The target is the lasso peptide biosynthesis B2 protein from Sphaerotilaceae, or possibly one domain of it.

Target sequence: MRQGLIARGAAPSSASTVLPEAAQTLNAEPLVGTAPVGASRILRFLRSYASATARLRLCSLLSISNCVAARRVRAVTTCRVNHLPLGGAVAAYLRLRPLMFTAHDRCLQDSLTLLEFLAAERWYPNWVIGVATQPFRAHAWVQTGDLVLSDLHENVRRYTPILVA

Starting nanobody binder, numbered sequentially along the chain: EVQLVESGGGLVQPGGSLRLSCAASDYTSGLDIMGWYRQAPGKGREFVAAINWNGITDYADSVKGRFTISRDNSKNTVYLQMNSLRAEDTAVYYCAATSYYTYYLGYWGQGTQVTVSS

Modelled complex:
């Protein structure tokens, strides 16, 4: 697992100068109480969790990253992306998240589940994995432009991105 | 504002090759997905090929095996190597791109003519 996190930088042209530095945090809290969470979104969340879990057990991070990126490329080139603001979908995720997550100690699974959940509603933000030194830590999050979803930009800025999908 | 400038079009015989280039003028903006579309006379614009920052590619079925897309991130430039050209490849080829802030191809070039004829 850590080998893939560190070694993704074998493509040095993917340096942090491409992805904008995190500067904003999505404020979804006002939307959580009103986010529509019907049966379809509950099922979508559970499928996304199962998919993320299976991928993390069965595939390398590089393989997952390539699949995530390919899905985004295809969606953009076929004009099958949602143009509406994504805050409502993120709020729905945050409302459903406690079913499977009680703390932020499973950041890979949490971030990938969010990514799968948003893809099911045709939003394709970037998946980011970063590392910090002293001590060595890894963290994973979801970002679009300079906006961080379901995490704080102040927190993620402590990490240097080594994989961006 | 990002500007996309295509070059490399021209007249070529069937079976020949051409290499298209598309340079982005915005030095400071990162472009995520860049790609090529084409429009033949009397037809709609159709997808040809795309590539993201990390080199993940997608191709239309009609060009797979004959066309290769690549990019040089240090120059924000994308290339389309077109081999085994056919008359049906005759079209105006347009460069298109997204940024990390958008999910659609919002930046378009003016196009470059490719003509394949004997």
């Amino acid at each position: 697992m850590r080998q893939g996190l560190i070694a993704r930088g074998a493509a040095p042209s993917s340096a942090s100068t491409v992805l904008p530095e995190a500067a904003q945090t999505l404020n979804a809290e006002p939307l959580v109480g009103t986010a529509p969470v019907g049966a379809s979104r509950i099922l979508r969340f559970l499928r996304s969790y199962a998919s993320a879990t299976a991928r993390l057990r069965l595939c390398s991070l590089l393989s997952i990253s390539n699949c995530v990126a390919a899905r985004r490329v295809r969606a953009v080139t076929t004009c099958r992306v949602n143009h509406l603001p994504l805050g409502g979908a993120v709020a729905a995720y945050l409302r459903l998240r406690p079913l499977m997550f009680t703390a932020h100690d499973r950041c890979l699974q949490d971030s990938l589940t969010l990514l799968e959940f948003l893809a099911a509603e045709r939003w394709y933000p970037n998946w980011v994995i970063g590392v910090a030194t002293q001590p060595f830590r890894a963290h994973a999050w979801v970002q679009t432009g300079d906006l961080v979803l379901s995490d704080l930009h102040e927190n993620v800025r402590r990490y240097t991105p080594i994989l961006v999908a | 504002e990002v500007q996309l400038v295509e070059s490399g079009g021209g007249l070529v015989q069937p079976g020949g090759s051409l290499r298209l280039s598309c340079a982005a003028s915005d030095y400071t903006s990162g472009l995520d997905i860049m790609g090529w579309y084409r429009q033949a006379p009397g037809k709609g614009r159709e997808f040809v090929a795309a590539i993201n920052w990390n080199g993940i590619t997608d191709y239309a079925d009609s060009v797979k095996g004959r066309f290769t897309i690549s990019r040089d991130n240090s120059k924000n430039t994308v290339y389309l190597q077109m081999n085994s050209l056919r008359a049906e490849d005759t079209a105006v080829y347009y460069c298109a791109a997204t940024s990390y802030y958008t999910y659609y191809l919002g930046y378009w070039g003016q196009g470059t003519q490719v003509t394949v004829s004997s």

All structures and binding effects described here were computed rather than observed.

The first trial changed the binder's tryptophan 53 to phenylalanine in CDR2 and leucine 105 to phenylalanine in CDR3. Trp53 had packed against target Ser14 and Val18, and Leu105 against target Val76. The predicted effect on binding, judged against the starting design, was an improvement, and the edited design became the reference. Phe53 lay against target Val18 and Val164, while Phe105 reached both Val76 and Thr77 on a target helix. Better coverage of nonpolar surface by either ring may have outweighed the loss of a hydrogen bond from binder Tyr37 to the target Thr77 backbone.

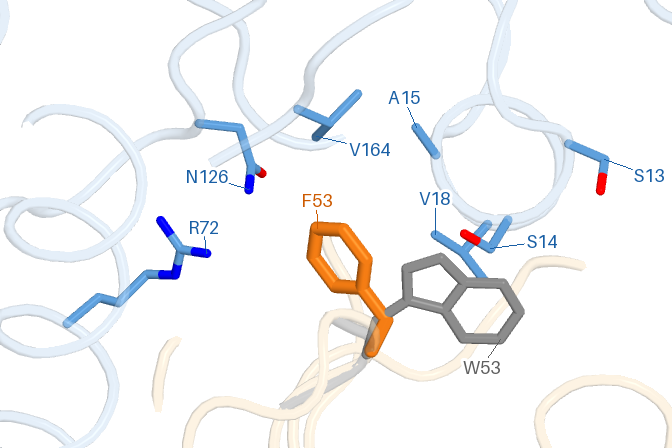
Tryptophan 53 (gray, old) to phenylalanine (orange, new), with target residues including Ser14, Val18 and Val164 in blue. Throughout, dashed lines are the polar contacts of just the one model drawn; the text goes by what most predictions agree on, which may be fewer bonds.

The next trial changed phenylalanine 53 to tyrosine and, in CDR3, tyrosine 100 to phenylalanine. Phe53 had touched target Val18 and Val164. Tyr100 had packed against target Val18, Leu19, Pro20 and Asn126, with a backbone hydrogen bond to Gly145. In terms of predicted binding, this was neither a gain nor a loss, so the reference stayed. Phe100 kept all those contacts, suggesting that the hydroxyl was dispensable. Tyr53 added hydrogen bonds to the target backbone at Val164 and Ala165, which perhaps only replaced bonds to water.

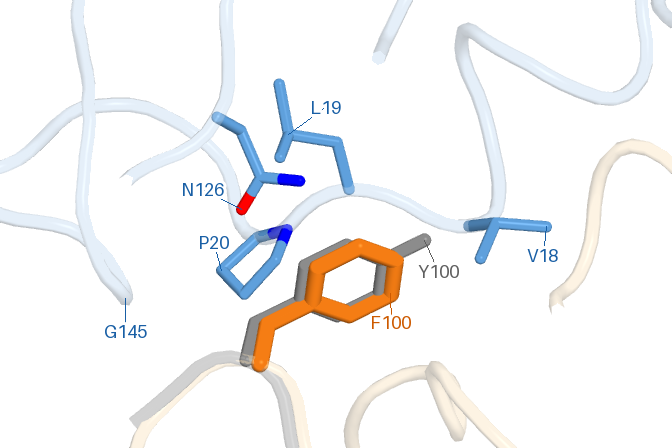
Tyrosine 100 to phenylalanine, with target Val18, Leu19, Pro20, Asn126 and Gly145.

Tyrosine 100 to histidine was then paired with phenylalanine 105 to isoleucine, replacing the rings that lay on the target's Val18 to Pro20 loop and on its Val76 and Thr77. Predicted binding got worse. His100 kept the backbone bond but lost target Val18 and Asn126, and Ile105 only grazed Val76. Thinner packing at either site could have been responsible.

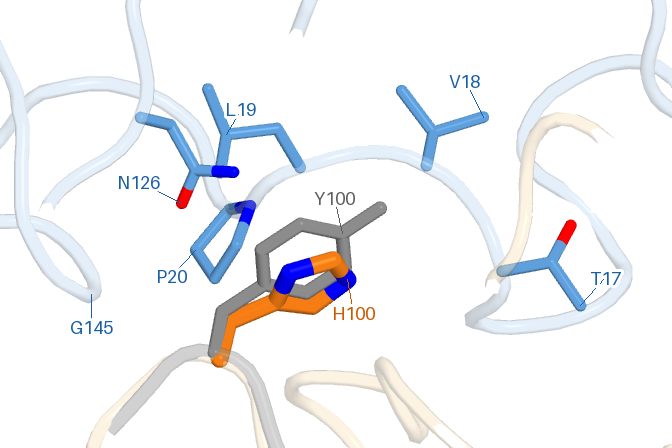
Tyrosine 100 to histidine, with target Val18, Leu19, Pro20 and Asn126.

Glycine 30 to serine, in CDR1, came with tyrosine 103 to valine, in CDR3. Gly30 had skimmed target Val18, whereas Tyr103 had packed against target Arg72, Val81, Tyr124 and Pro125 and hydrogen-bonded to Thr144. The computed effect on binding was neutral, and neither edit was kept. Ser30 settled against target Val18, and Val103 retained only Val81. The tyrosine may have contributed less than its broad contact implied, unless the serine compensated.

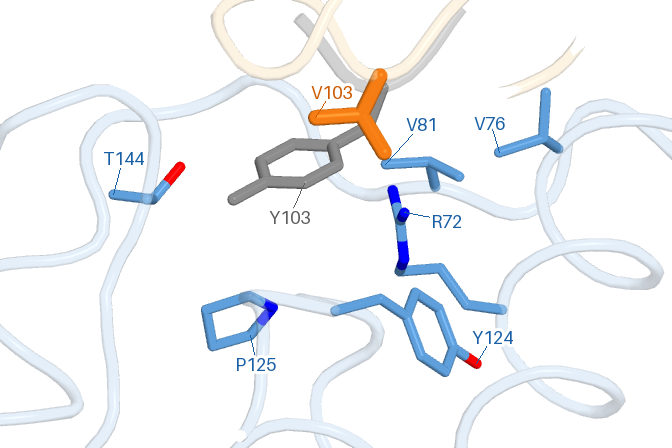
Tyrosine 103 to valine, with target Arg72, Val81, Tyr124, Pro125 and Thr144.

In CDR2, asparagine 54 to methionine accompanied isoleucine 56 to leucine. Asn54 had hydrogen-bonded to the target Val164 backbone, and Ile56 had rested on the helical target residues Asn66, Ala69 and Ala70. In terms of predicted binding, this was a step backward. Leu56 preserved its packing and added target Val73, but Met54 hardly reached Val164. The loss of the asparagine's hydrogen bond was the likelier cause.

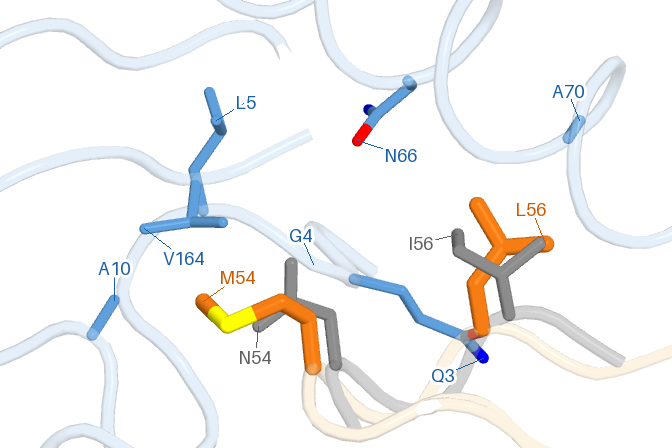
Isoleucine 56 to leucine and asparagine 54 to methionine, with target Asn66, Ala70 and Val164.

The following trial changed threonine 102 to asparagine and tyrosine 103 to glutamine. Thr102 had no lasting target contact, while Tyr103 had spread across target Arg72, Val81, Tyr124, Pro125 and Thr144. Predicted binding got better, and this design became the reference. The Asn102 backbone hydrogen-bonded to target Arg72. Gln103 packed against target Trp123 and bonded to the backbone of Arg122 and Tyr124. Binder Leu31 also gained a backbone bond to target Ser16, and binder Tyr37 recovered its bond to Thr77. A flexible amide plausibly suited the exposed backbone of this target loop, although neither edit was tested alone.

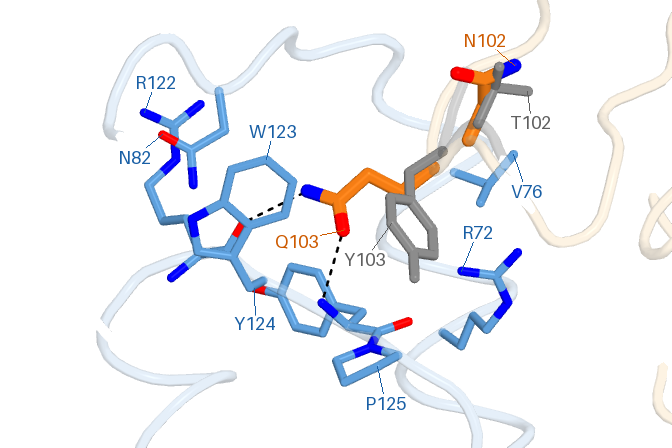
Tyrosine 103 to glutamine and threonine 102 to asparagine, with target Arg72, Arg122, Trp123 and Tyr124.

Isoleucine 56 to leucine was next combined with serine 99 to asparagine in CDR3. Ile56 had packed on target Asn66, Ala69 and Ala70, and Ser99 had brushed target Arg72. The predicted effect on binding, judged against the new reference, was a reduction. The binder shifted on the target, Leu56 traded Asn66 for Val73, and Asn99 found no stable partner. The larger residue at 99 may have disturbed the seating of CDR3, but the contacts did not establish this.

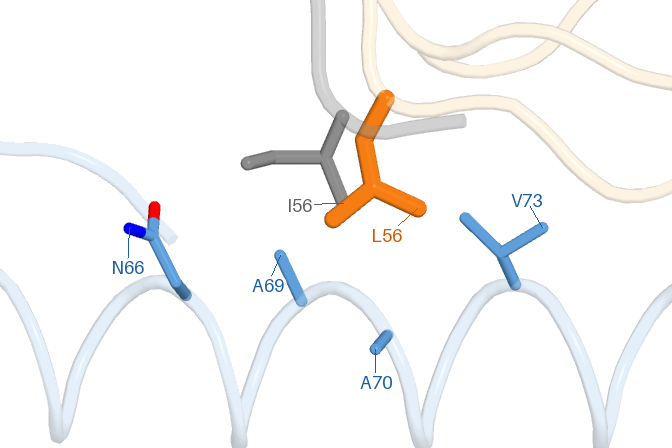
Isoleucine 56 to leucine, with target Asn66, Ala69, Ala70 and Val73.

Isoleucine 56 to valine was tried with tyrosine 100 to tryptophan. Ile56 sat on the target helix, and Tyr100 by now also packed against target Thr17 and bonded to its backbone. Predicted binding was neither ahead of nor behind the reference. Val56 lost target Asn66 but still covered both alanines, while Trp100 gave up Thr17 and reached Val164. Both sites appeared to tolerate a change in size.

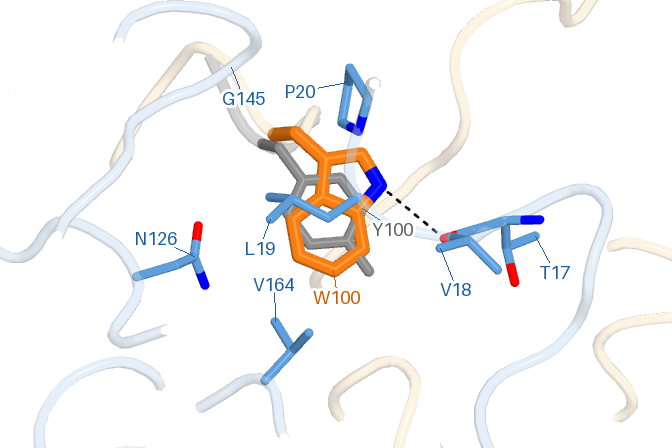
Tyrosine 100 to tryptophan, with target Thr17, Val18, Leu19, Pro20 and Val164.

Another trial changed threonine 28 to arginine in CDR1 and isoleucine 56 to asparagine. Thr28 had no persistent target contact, and Ile56 had covered target Asn66, Ala69 and Ala70. Predicted binding got much worse. Arg28 remained unengaged, while Asn56 bonded to the target Asn66 backbone and stayed against the alanines. Placing a polar amide on their methyl groups probably cost more than the bond returned, though the arginine could have contributed.

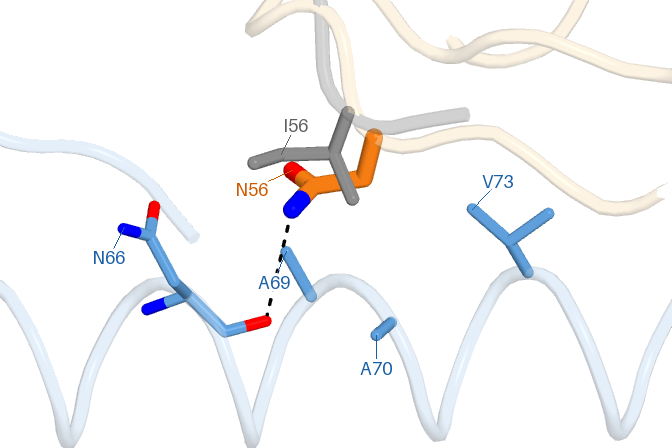
Isoleucine 56 to asparagine, with target Asn66, Ala69, Ala70 and Val73.

Glycine 30 to aspartate was joined by tyrosine 101 to arginine in CDR3. Gly30 had lightly touched target Ser16 to Val18, and Tyr101 had packed against target Pro20, Gly145 and Asp146. The computed effect on binding was a reduction. Asp30 merely grazed target Pro20. Arg101 formed a salt bridge with target Asp146 but left Pro20, and the charge pair may have been a poor substitute for a ring resting on proline.

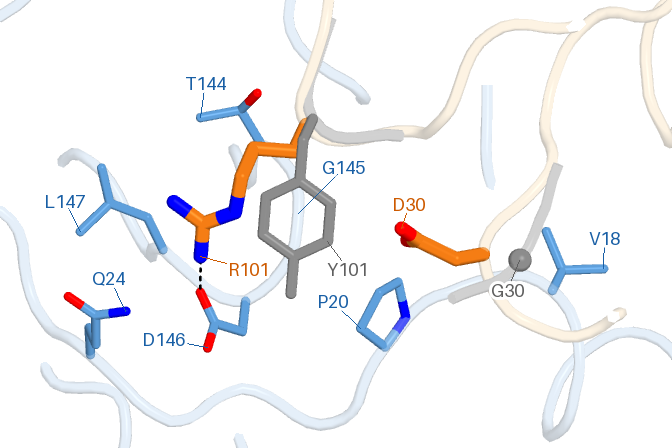
Tyrosine 101 to arginine and glycine 30 to aspartate, with target Pro20, Gly145 and Asp146.

Glycine 30 to serine was then paired with tyrosine 100 to phenylalanine, both at residues touching the target loop around Thr17 and Val18. In terms of predicted binding, this was neither a gain nor a loss. Ser30 bonded to the target Val18 backbone and packed on Pro20, while Phe100 lost only its Thr17 contacts. Binder Leu31 lost its bond to target Ser16, so the loop seemed to exchange one set of modest contacts for another.

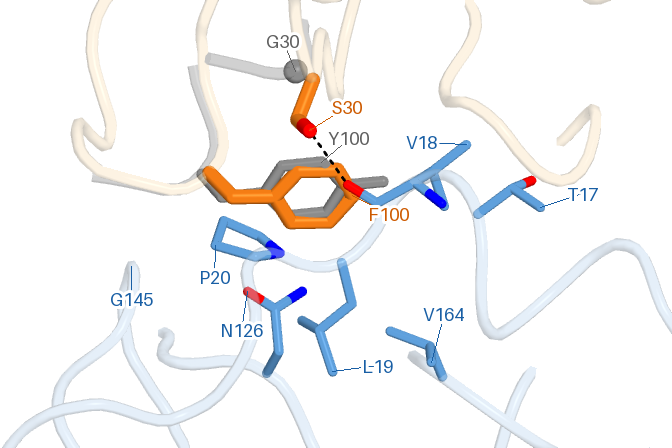
Tyrosine 100 to phenylalanine and glycine 30 to serine, with target Thr17, Val18, Leu19 and Pro20.

Serine 29 to glutamine, in CDR1, came with tyrosine 104 to histidine, in CDR3. Ser29 had brushed target Ala15 and Ser16, and Tyr104 had brushed target Val76. Predicted binding stayed about where it was. Gln29 and His104 made similarly faint contacts with target Ser16 and Val76, respectively, as would be expected at the rim of an interface.

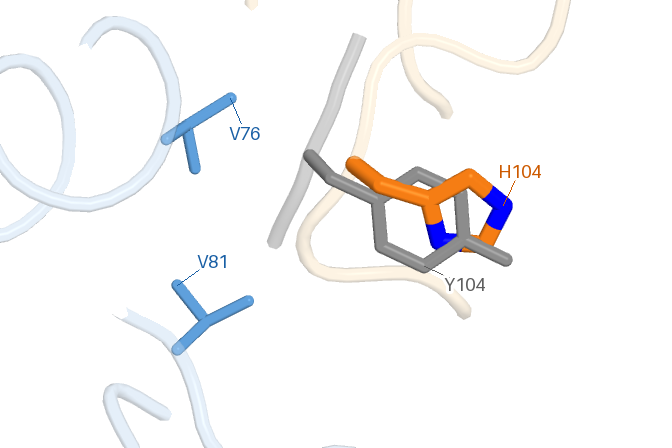
Tyrosine 104 to histidine, with target Val76 and Val81.

Isoleucine 56 to leucine was also tried with tyrosine 100 to serine, altering the residues on the target's Asn66 to Ala70 helix and its Thr17 to Pro20 loop. The predicted effect on binding was neutral. Leu56 kept its contacts and added target Val73. Ser100 lost all the ring's packing, but its backbone held target Gly145 and gained a bond to Thr144. The backbone at 100 might therefore matter more than the ring. Leucine 56 was evidently tolerable here, which pointed toward its partner edits in the earlier setbacks.

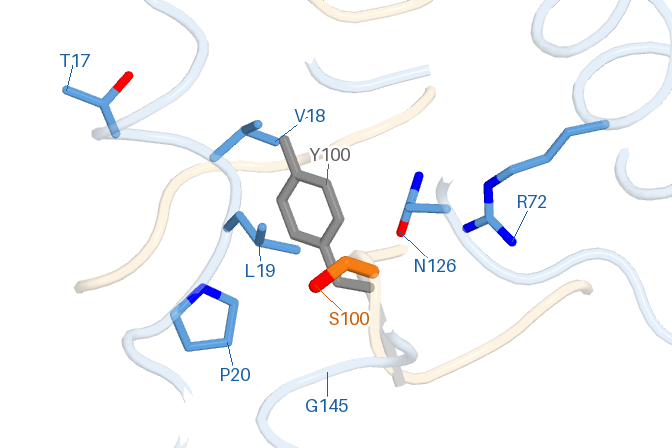
Tyrosine 100 to serine, with target Val18, Leu19, Pro20 and Gly145.

The next edits were isoleucine 33 to threonine in CDR1 and aspartate 58 to serine in CDR2. Ile33 had packed against target Arg72, Val73 and Val76, and Asp58 had formed a salt bridge with target Arg74. In terms of predicted binding, this was a large step backward. Thr33 scarcely touched target Val73, and Ser58 only skimmed Val73 and Thr77. Losing nonpolar packing and a charge pair on the same helix probably explained the fall, in unknown proportions.

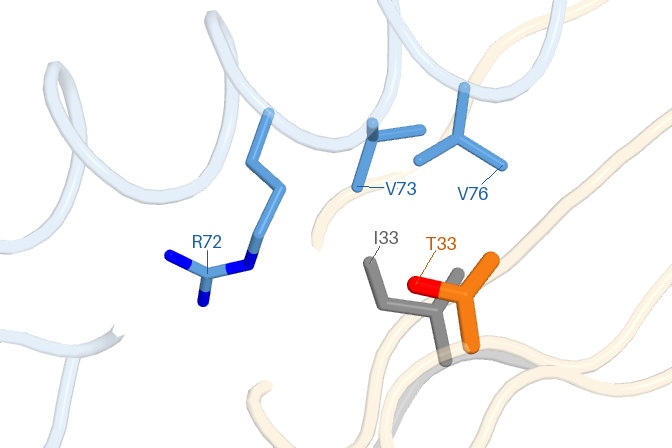
Isoleucine 33 to threonine, with target Arg72, Val73 and Val76.

Tyrosine 59 to methionine, in CDR2, accompanied tyrosine 100 to arginine. Tyr59 had no regular target contact, while Tyr100 had lain along target Thr17 to Pro20 and bonded to Gly145. Predicted binding got worse. The binder moved, Met59 stayed out of contact, and Arg100 lost both the packing and the backbone bond to target Gly145. Since serine had kept that bond and been tolerated, a long, charged side chain may have unseated the loop.

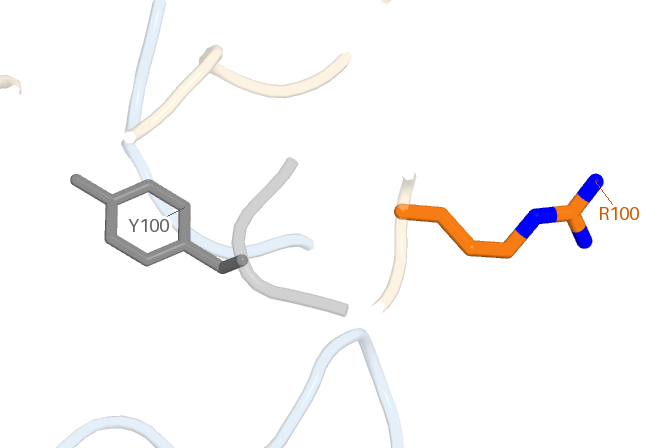
Tyrosine 100 to arginine, with the old binder laid onto the new pose and no target residue near enough to draw.

Glycine 30 to asparagine was combined with tyrosine 101 to arginine. Gly30 had bordered target Ser16 to Val18, and Tyr101 had covered target Pro20, Gly145 and Asp146. The computed effect on binding was a reduction. Asn30 packed on target Thr17, while Arg101 paired with Asp146 and touched Leu147 but again left Pro20. The repeated result cast suspicion on the arginine, although position 30 had changed both times.

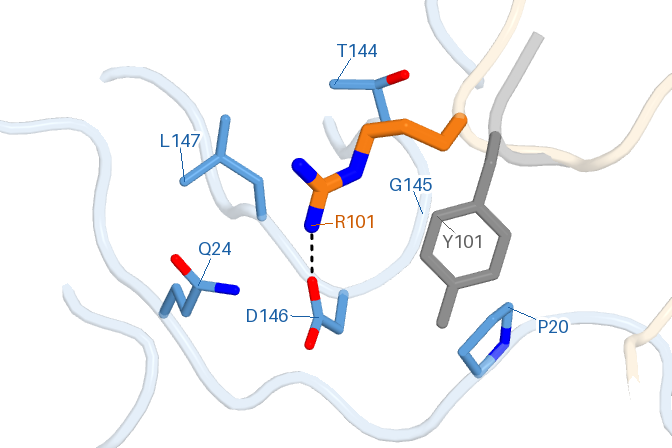
Tyrosine 101 to arginine, with target Pro20, Gly145, Asp146 and Leu147.

Aspartate 32 to glycine, in CDR1, was tried with asparagine 54 to proline. Asp32 had formed a salt bridge with target Arg72, and Asn54 had bonded to the target Val164 backbone. In terms of predicted binding, the design fell far behind the reference. Neither new residue held a contact, and the binder changed position. Two polar anchors were gone, and glycine's flexibility or proline's rigidity may also have reshaped the loops.

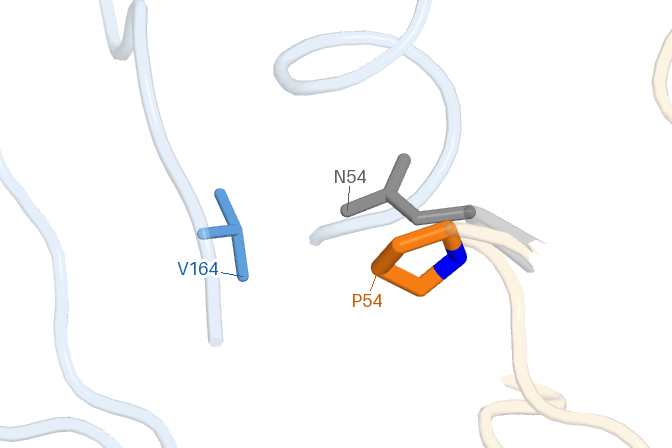
Asparagine 54 to proline, with target Val164.

Tyrosine 59 to phenylalanine came with tyrosine 104 to glutamate. Tyr59 had made no sustained target contact, and Tyr104 had only grazed target Val76. Predicted binding stayed roughly level. Phe59 remained out of contact and Glu104 packed against target His83, again suggesting that these peripheral positions were permissive.

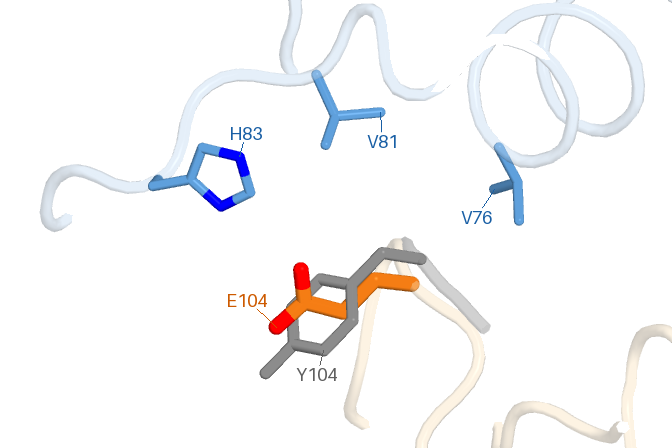
Tyrosine 104 to glutamate, with target Val76, Val81 and His83.

The best design overall was thus the reference carrying Phe53, Asn102, Gln103 and Phe105. It had a confidently modelled interface and was predicted to bind far better than the starting nanobody.

Final sequence: EVQLVESGGGLVQPGGSLRLSCAASDYTSGLDIMGWYRQAPGKGREFVAAINFNGITDYADSVKGRFTISRDNSKNTVYLQMNSLRAEDTAVYYCAATSYYNQYFGYWGQGTQVTVSS

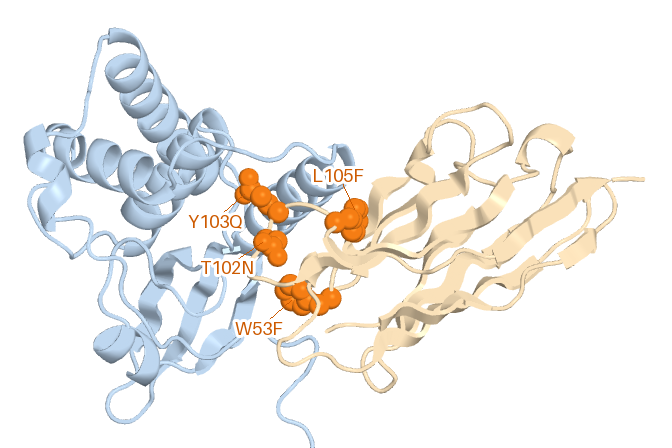
The final complex, with the target in pale blue, the binder in pale orange and the side chains that differ from the start as orange spheres.

Although every edit was made in a pair, the predictions favored a consistent pattern. Along the target helix from Asn66 to Thr77, they favored nonpolar binder side chains: isoleucine at 33, an aliphatic residue at 56 and phenylalanine at 105. Binder Asp32 and Asp58 complemented that helix's Arg72 and Arg74. Against the target's loops and Val164, they favored phenylalanine or tyrosine at binder position 53, Asn54 for its hydrogen bond, Tyr101 over target Pro20, and Asn102 together with Gln103. Binder position 100 accepted phenylalanine, tyrosine, tryptophan or serine, each keeping the backbone bond to target Gly145, while 29 and 104 appeared permissive. The changes to avoid, on these predictions, were a polar residue at 33 or 56, removal of either aspartate or of Asn54, and arginine at 100 or 101.